# Changing a minibinder against a peptidase M15C domain protein

The target was a peptidase M15C domain-containing protein from Actinomycetes.

Target sequence: MPPPPSVATVTAAELGTTWRPDCPLGPERLRRVDLNHLGFDGRTHRGAVVVHEELVPQVIEIFEHLYRMGYPIAKMRTVDAYPGADDELSMRDNNTSAFNCRGIPGSKSWSYHAYGRAIDLNPLVNPYIGRSGVVEPANAGPYADRNRIDPGMLHAGDPAVLAFTDRGWEWGGGWRTPKDYQHFEQP

Starting minibinder: QELRFLPGFTKRNLRDVERKYGDEDDPDAFVAKLSADYPSPEALAFLREAYLRVFLGDDSDEVLAEFR

In silico complex, binder last:
Amino acid sequence: MPPPPSVATVTAAELGTTWRPDCPLGPERLRRVDLNHLGFDGRTHRGAVVVHEELVPQVIEIFEHLYRMGYPIAKMRTVDAYPGADDELSMRDNNTSAFNCRGIPGSKSWSYHAYGRAIDLNPLVNPYIGRSGVVEPANAGPYADRNRIDPGMLHAGDPAVLAFTDRGWEWGGGWRTPKDYQHFEQP
Amino acid sequence: QELRFLPGFTKRNLRDVERKYGDEDDPDAFVAKLSADYPSPEALAFLREAYLRVFLGDDSDEVLAEFR
């Protein structure tokens, strides 16, 4: 039997380049959650996300539901695994991720990822599409065609989308513009 | 040139701005939304220009090079 979910505290050192002293949260407000997920290879893998401590029960419920329904996740590595916590490198690798401290120094506004309150799911096959038509990550051009039905692609009404939205999360694929098909946030 | 008045600002940060504020068709309304979160007049002027040139259809390599 696969191991149960596990939860741990994190230090600034463990967060690495995903965290800076000027971030809106201290590491004490974050938790690492280790979870089972189905891979694109049809096998069980162990991955991890870092999220706000308040969201831990919901995140466990969501990812256990995704696993039981057989929704495939390519990778689930904390973003510090990528040089400089570079979001483009994470997305190009189709890495499902959560916490990464992103914002403009001195700004009063931060990404929900910087609060541990957002998750990007299979970002290569679920790209960001800006108002201008720009597609991110850079290698996701083929997946801008949302009529495709490839493993891990998210469409309105999908059980994988409902796993989040039934628990109050907002899905970026439902926005008028930009379309952010990977993005789920719990304000 | 890099944006020296906003050190560490990257193209990805601009997309985070678009993600949060970009569902707005009127550039003056867009700037009004930003002003609560970006008190620097230089940052606001830059983001207004980025909105007009990048988000509303002037997505040239020259404009995007300013965000490196």
């Amino acid at each position: 039997m696969p191991p149960p979910p596990s939860v741990a505290t994190v230090t600034a050192a463990e967060l690495g380049t995903t965290w800076r002293p000027d971030c809106p949260l201290g590491p004490e407000r974050l938790r690492r959650v280790d979870l089972n997920h189905l891979g694109f290879d049809g096998r069980t893998h162990r991955g991890a996300v870092v999220v706000h401590e308040e969201l831990v029960p919901q995140v466990i419920e969501i990812f256990e539901h995704l696993y039981r329904m057989g929704y495939p996740i390519a990778k689930m590595r904390t973003v510090d695994a990528y040089p400089g916590a570079d979001d483009e490198l994470s997305m190009r690798d189709n890495n499902t991720s959560a916490f990464n401290c992103r914002g403009i120094p001195g700004s009063k506004s931060w990404s929900y990822h910087a609060y541990g309150r957002a998750i990007d799911l299979n970002p290569l096959v679920n790209p960001y599409i800006g108002r201008s038509g720009v597609v991110e990550p850079a290698n996701a051009g083929p997946y801008a065609d949302r009529n495709r039905i490839d493993p891990g692609m998210l469409h309105a009404g999908d059980p994988a989308v409902l796993a989040f939205t039934d628990r109050g999360w907002e899905w970026g694929g439902g926005w008028r513009t930009p379309k952010d098909y990977q993005h789920f946030e719990q304000p | 040139q890099e944006l020296r008045f906003l050190p560490g600002f990257t193209k990805r940060n601009l997309r985070d701005v678009e993600r949060k504020y970009g569902d707005e068709d009127d550039p003056d309304a867009f700037v009004a939304k930003l002003s609560a979160d970006y008190p620097s007049p230089e940052a606001l002027a830059f983001l207004r220009e980025a909105y007009l040139r990048v988000f509303l259809g002037d997505d040239s390599d020259e404009v995007l090079a300013e965000f490196r």

Every structure here was modelled, and every binding outcome was predicted from those models rather than measured.

1. The first step changed the binder's R to F at position 15, D to S at 23 and Y to F at 38, for a predicted gain. The starting design had no reliable placement on the target, but this one did. Binder F15 rested against target Y128 and V134, F38 lay against target I104, G106 and S107, and the S23 backbone hydrogen-bonded to target R131. The phenylalanines plausibly suited these largely nonpolar surfaces, though no change was tested alone. This design became the template for further changes.

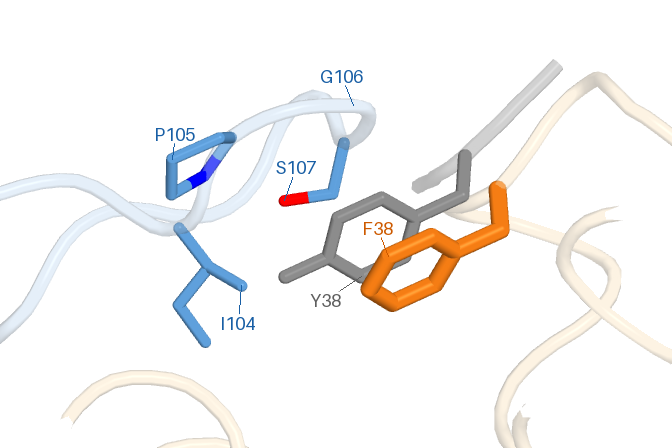
Y to F at position 38 beside target I104, P105, G106 and S107, with the old side chain gray, the new one orange and target residues blue. These views use one predicted model apiece and draw its polar contacts as dashes; a bond that most other predictions lack is treated as absent in the text.

2. Changing R to F at position 12, D to E at 37 and F back to Y at 38 brought a large predicted loss. In the template, R12 had formed a salt bridge with target D87, D37 a backbone hydrogen bond with target K108, and F38 a contact with the loop around target I104. The variant had no dependable binding position, so the loss could not be traced to any one site.

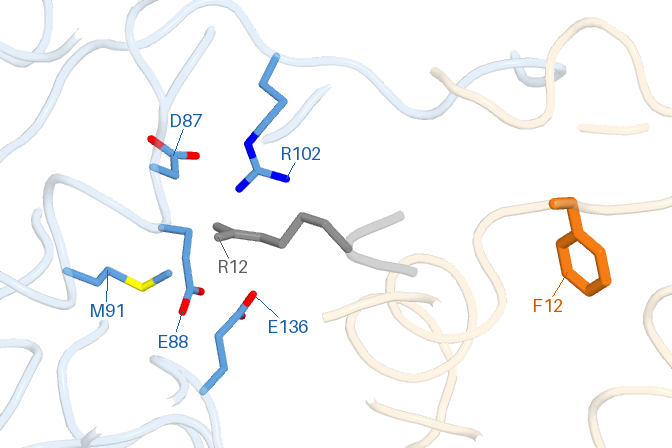
R to F at position 12, overlaid on the template's pose, near target D87, R102 and E136.

3. With K to V at position 20, S to L at 23 and D to Y at 37, the design came out far behind in the prediction. It no longer docked convincingly. Valine could not reproduce the side-chain hydrogen bond from binder K20 to target S109. Binder S23 and D37 had bonded through their backbones, so bulkier residues there may have acted indirectly.

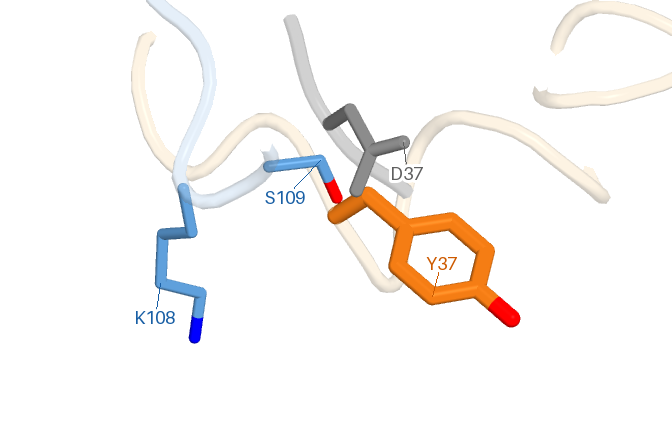
D to Y at position 37 beside target K108 and S109.

4. Next came E to P at position 18, D to S at 25 and L to I at 56, which underperformed badly in silico. Binder E18 had hydrogen-bonded to target Y128 and the backbone of target R131, while D25 had paired with target R131 and R176. Binder L56 had only grazed the target. Removing both acids, and putting proline inside the first helix, probably explained why no clear binding mode remained.

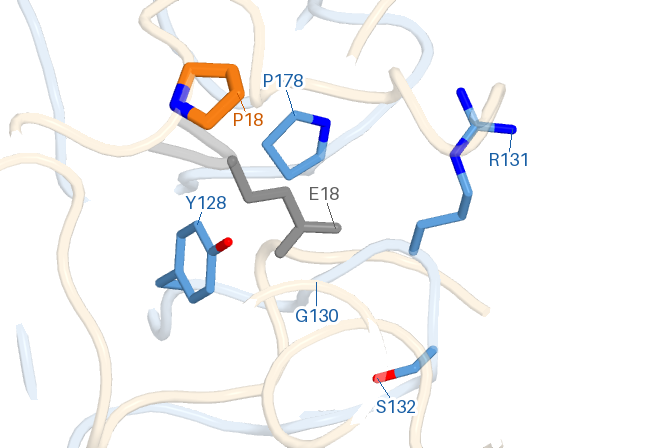
E to P at position 18, overlaid on the template's pose, near target Y128, R131 and P178.

5. The modelled interface deteriorated sharply after D to H at position 25, Y to L at 51 and V to K at 54. Histidine lacked the negative charge that binder D25 had offered target R131 and R176. Binder V54 had made a backbone hydrogen bond to target S132, and Y51 had brushed target R131. Less negative charge near those arginines may have hurt, but the variant's placement was too uncertain to tell.

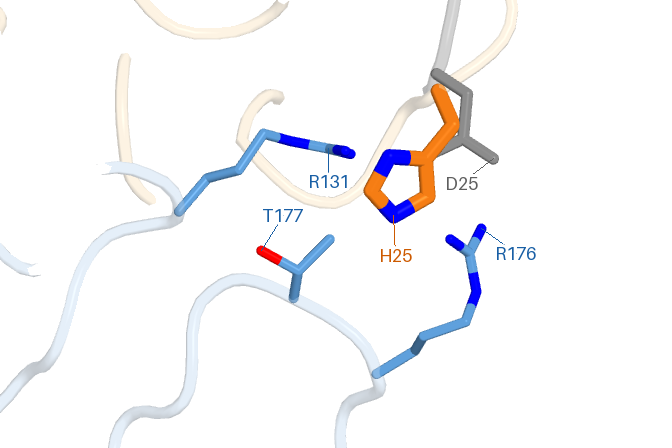
D to H at position 25, overlaid on the template's pose, near target R131 and R176.

6. This step combined D to E at position 37, Y to V at 51 and F to V at 55, and came out behind in the prediction. Binder D37 and F55 had bonded backbone to backbone with target K108 and S132, respectively. Such bonds depend on the fold, and replacing two aromatic residues in the third helix with valine might have disturbed it. No trustworthy arrangement emerged.

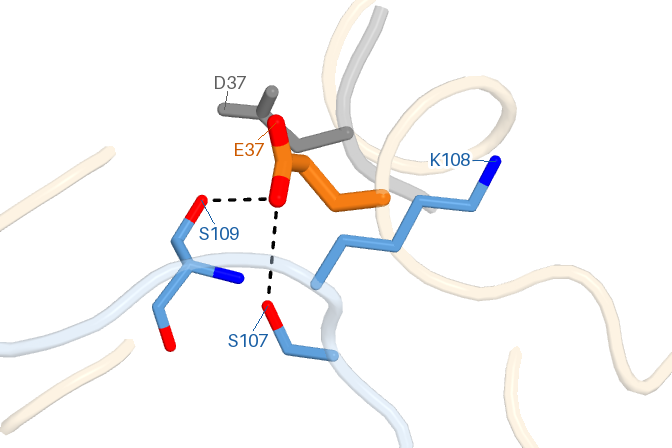
D to E at position 37 beside target S107, K108 and S109.

7. A large predicted loss followed R to D at position 12, K to R at 20 and F to N at 55. The binder's location became uncertain. The first change put an acid where R12 had paired with target D87, inviting repulsion. The others could also have mattered, since they altered the residues bonded to target S109 and S132.

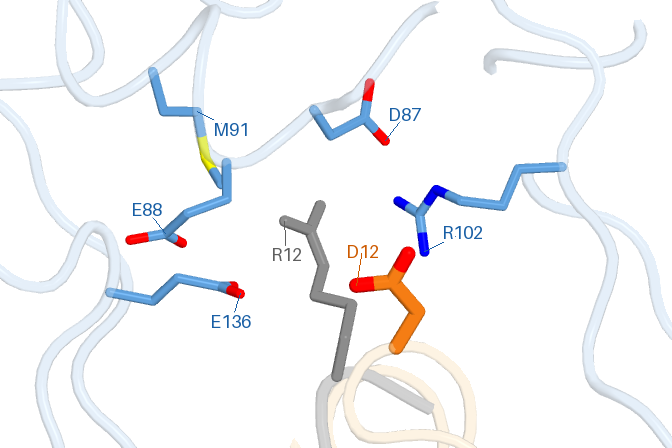
R to D at position 12, overlaid on the template's pose, near target D87, E88 and E136.

8. The variant with F to E at position 9, R to S at 19 and K to R at 20 fell far behind in silico. It found no settled position. Binder F9 had covered target I104 and P105, a nonpolar patch unlikely to welcome glutamate. Binder R19 had lain against target Y128 and formed salt bridges with target E136 and D180, roles for which serine had neither the reach nor the charge.

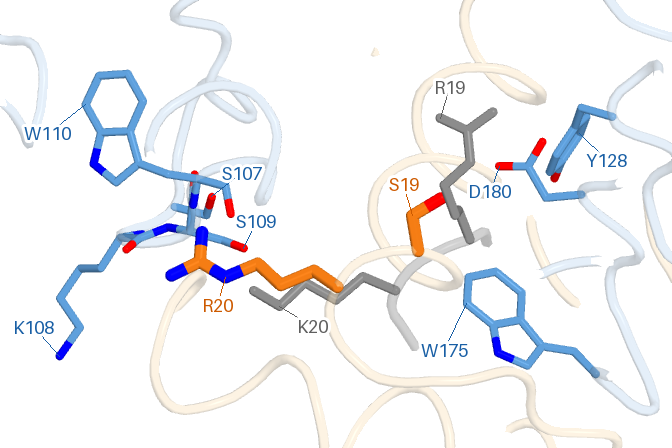
R to S at position 19 and K to R at 20, overlaid on the template's pose, near target S109, Y128 and D180.

9. Changing F to Y at position 15, F to E at 38 and G to L at 57 made the modelled interface deteriorate severely. Both phenylalanines introduced in step 1 gave way to more polar residues, perhaps compromising the packing at target V134 and I104. Binder G57 had only skimmed target S132, though leucine could have strained its loop. Without a credible docked structure, these remained guesses.

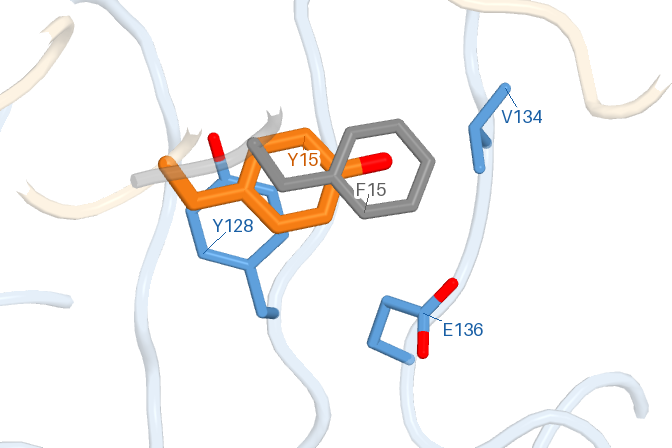
F to Y at position 15 beside target Y128, V134 and E136.

10. Together, F to W at position 9, P to T at 39 and A to I at 50 outperformed the template in silico, and all were kept. Binder W9 covered target I104 and P105 as F9 had, but with a larger ring system. Neither T39 nor I50 touched the target consistently. New packing appeared between binder F15, D16 and E18 and target E136, R102 and Y128, respectively. Tryptophan may have seated the first helix better, but the other changes could have contributed through the fold.

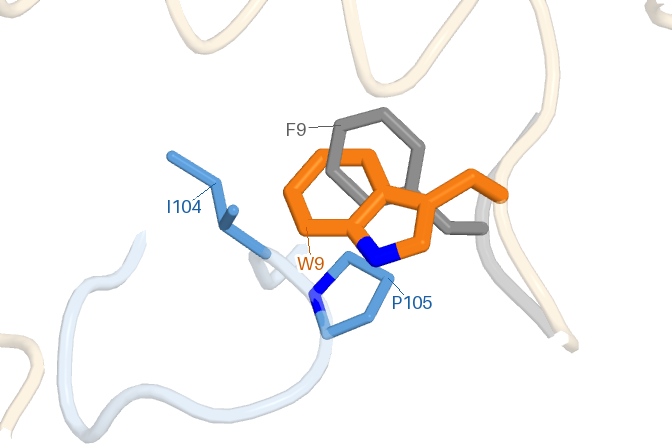
F to W at position 9 beside target I104 and P105.

11. A single change, N to D at position 13, gave a predicted gain and entered the template. Binder D13 kept the contact with target P105 and added a salt bridge to target R102. Aspartate has nearly the shape of asparagine, so charge was the likely benefit. Binder Y21 also gained a hydrogen bond to target S107, while target R102 lost its packing with binder D16 and its close approach to the like-charged binder R19.

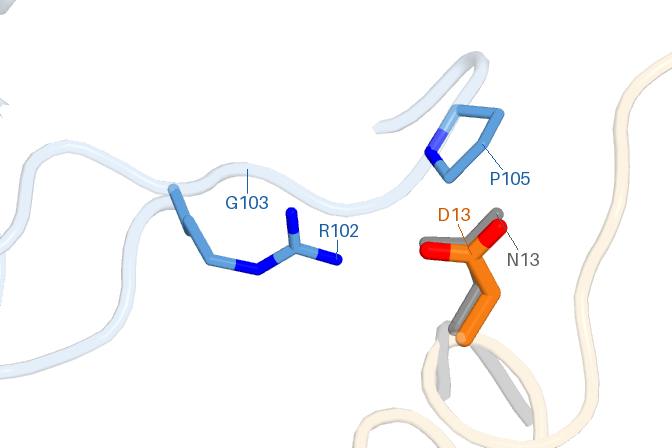
N to D at position 13 beside target R102, G103 and P105.

12. The modelled interface improved with R to A at position 12, which was carried forward. Binder R12 had made salt bridges with target D87 and E136 but also sat near the positive target R102. Alanine gave up those bridges and scarcely reached E136. Relief from repulsion or crowding may have outweighed their loss, although binder R19 again lay close to target R102. Binder Y21 also gained a hydrogen bond to target S109.

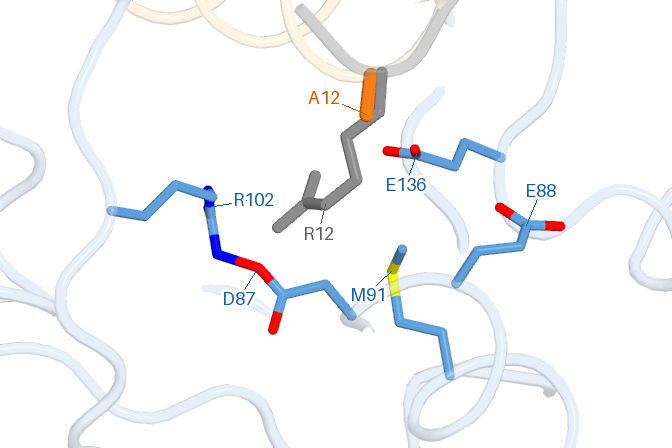
R to A at position 12 near target D87, R102 and E136.

13. On its own, S to Q at position 23 underperformed in silico. Both residues hydrogen-bonded through their backbones to target R131 and R176, so the contacts did not explain the loss. A small side chain may simply have suited this binder loop better.

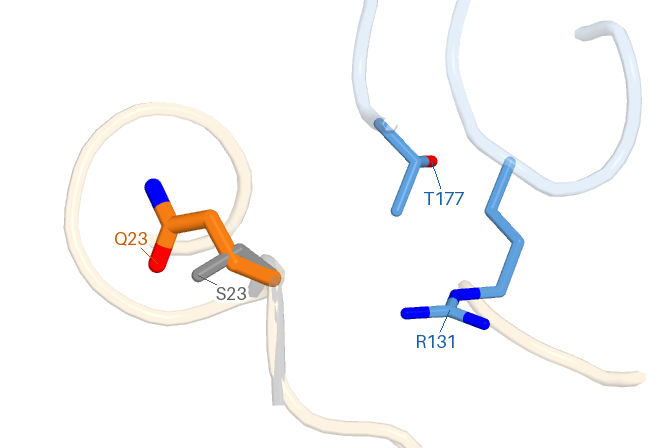
S to Q at position 23 beside target R131 and T177.

14. Changing D to S at position 13 produced a predicted loss. Both residues touched target P105, and the template no longer showed the salt bridge from D13 to target R102. The differences lay elsewhere: binder R19 lost its bridge to target E136, and D37 lost its backbone bond to target K108. This suggested that aspartate helped position the wider interface.

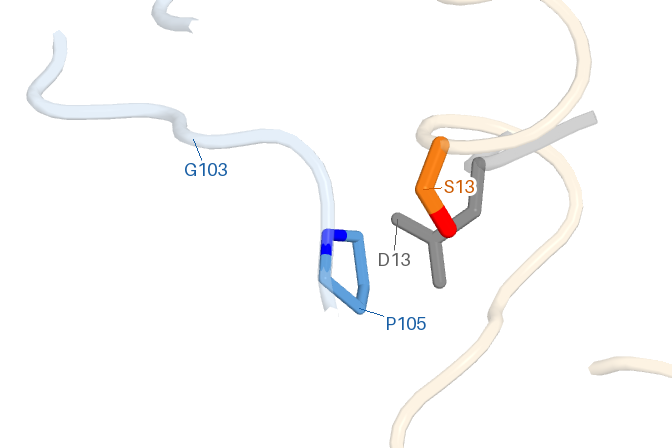
D to S at position 13 beside target G103 and P105.

15. With W to E at position 9, D to E at 25 and L to G at 64, the design underperformed heavily in silico. Its placement became unreliable. Binder W9 had covered target I104 and P105, and L64 had met target V134, so two hydrophobic contacts were probably sacrificed. Position 25 kept its charge, but the longer acid might have fitted target R131 and R176 less well.

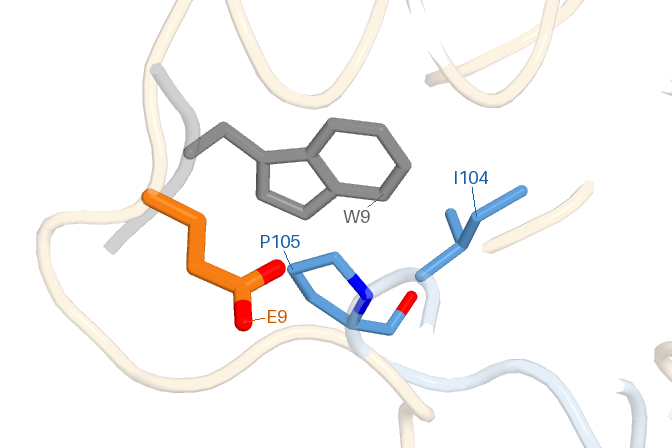
W to E at position 9, overlaid on the template's pose, near target I104 and P105.

16. The lone change of D to K at position 37 caused a large predicted loss and left no well-defined complex. Binder D37 had rested on target S109 and shared a backbone hydrogen bond with target K108. Lysine could in principle make that bond too, so the side chain was the likely problem, perhaps through repulsion from K108.

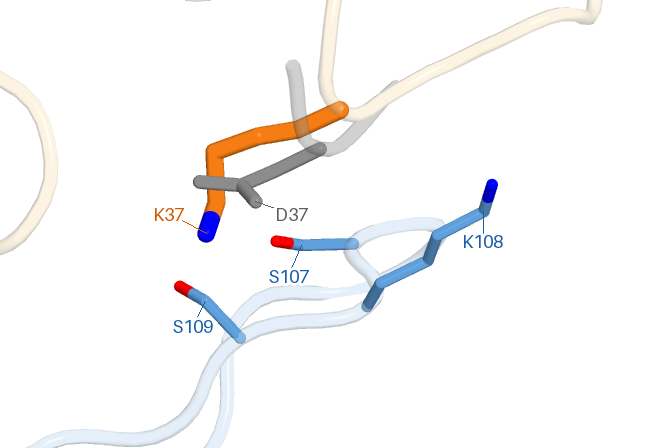
D to K at position 37, overlaid on the template's pose, near target S107, K108 and S109.

17. After A to T at position 12, E to A at 24 and S to T at 60, the design came out far behind in the prediction. Binder T12 gained a hydrogen bond to target E136, and positions 24 and 60 kept their contacts. However, target R131 lost its bonds to binder S23 and D25, and binder L64 left target V134. One new hydrogen bond apparently could not offset those losses.

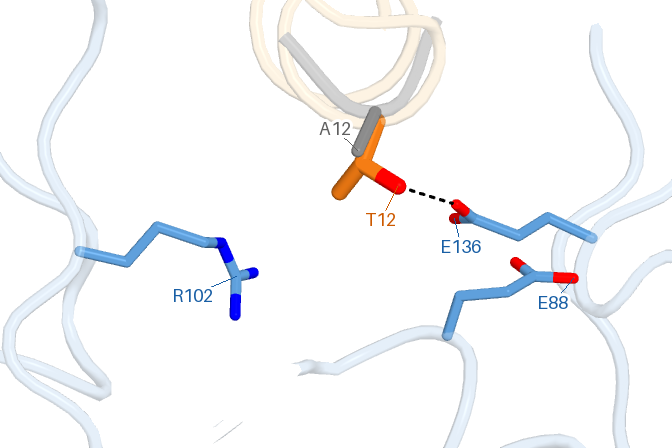
A to T at position 12 near target E88, R102 and E136.

18. Changing D to E at position 13 made the modelled interface deteriorate greatly. Binder E13 still touched target P105, but the salt bridge from binder R19 to target E136 disappeared, as it had with serine. Since the charge was unchanged, the extra length was the probable cause.

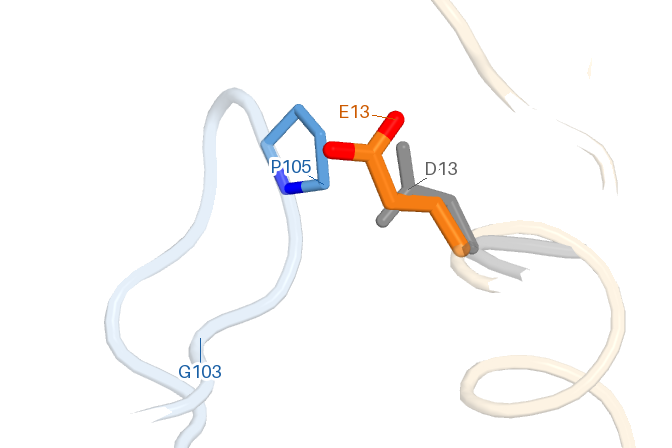
D to E at position 13 beside target G103 and P105.

The best design overall was the template from step 12, which came out far ahead of the start in the prediction. Its new residues were W9, A12, D13, F15, S23, F38, T39 and I50.

Final minibinder: QELRFLPGWTKADLFDVERKYGSEDDPDAFVAKLSADFTSPEALAFLREIYLRVFLGDDSDEVLAEFR

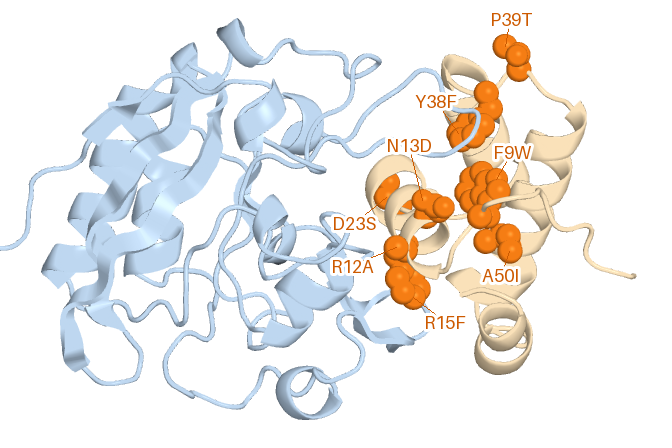
The final complex, with the target pale blue, the binder pale orange and side chains that differ from the start as orange spheres.

For this target, the predictions favored hydrophobic cover on two patches: binder W9, V17 and F38 on the loop around target I104, and binder F15 and L64 on the strands carrying target Y128 and V134. They also favored matched charges, with binder D16 at target R102, D25 at target R131 and R176, and R19 at target E136 and D180. Hydrogen bonds completed the modelled interface. Binder E18 and Y21 reached target Y128 and S109, while the binder's backbone met target R131 through positions 22 to 24, K108 through 37, and S132 through 54 and 55.

Single changes gave the clearest guidance. The predictions preferred alanine to arginine at binder position 12, the short acid aspartate to asparagine, serine or glutamate at 13, serine to glutamine at 23, and aspartate to lysine at 37. Combined changes argued, less decisively, against putting charges on the hydrophobic patches, removing the acids near target R131, or placing proline in the binder's first helix.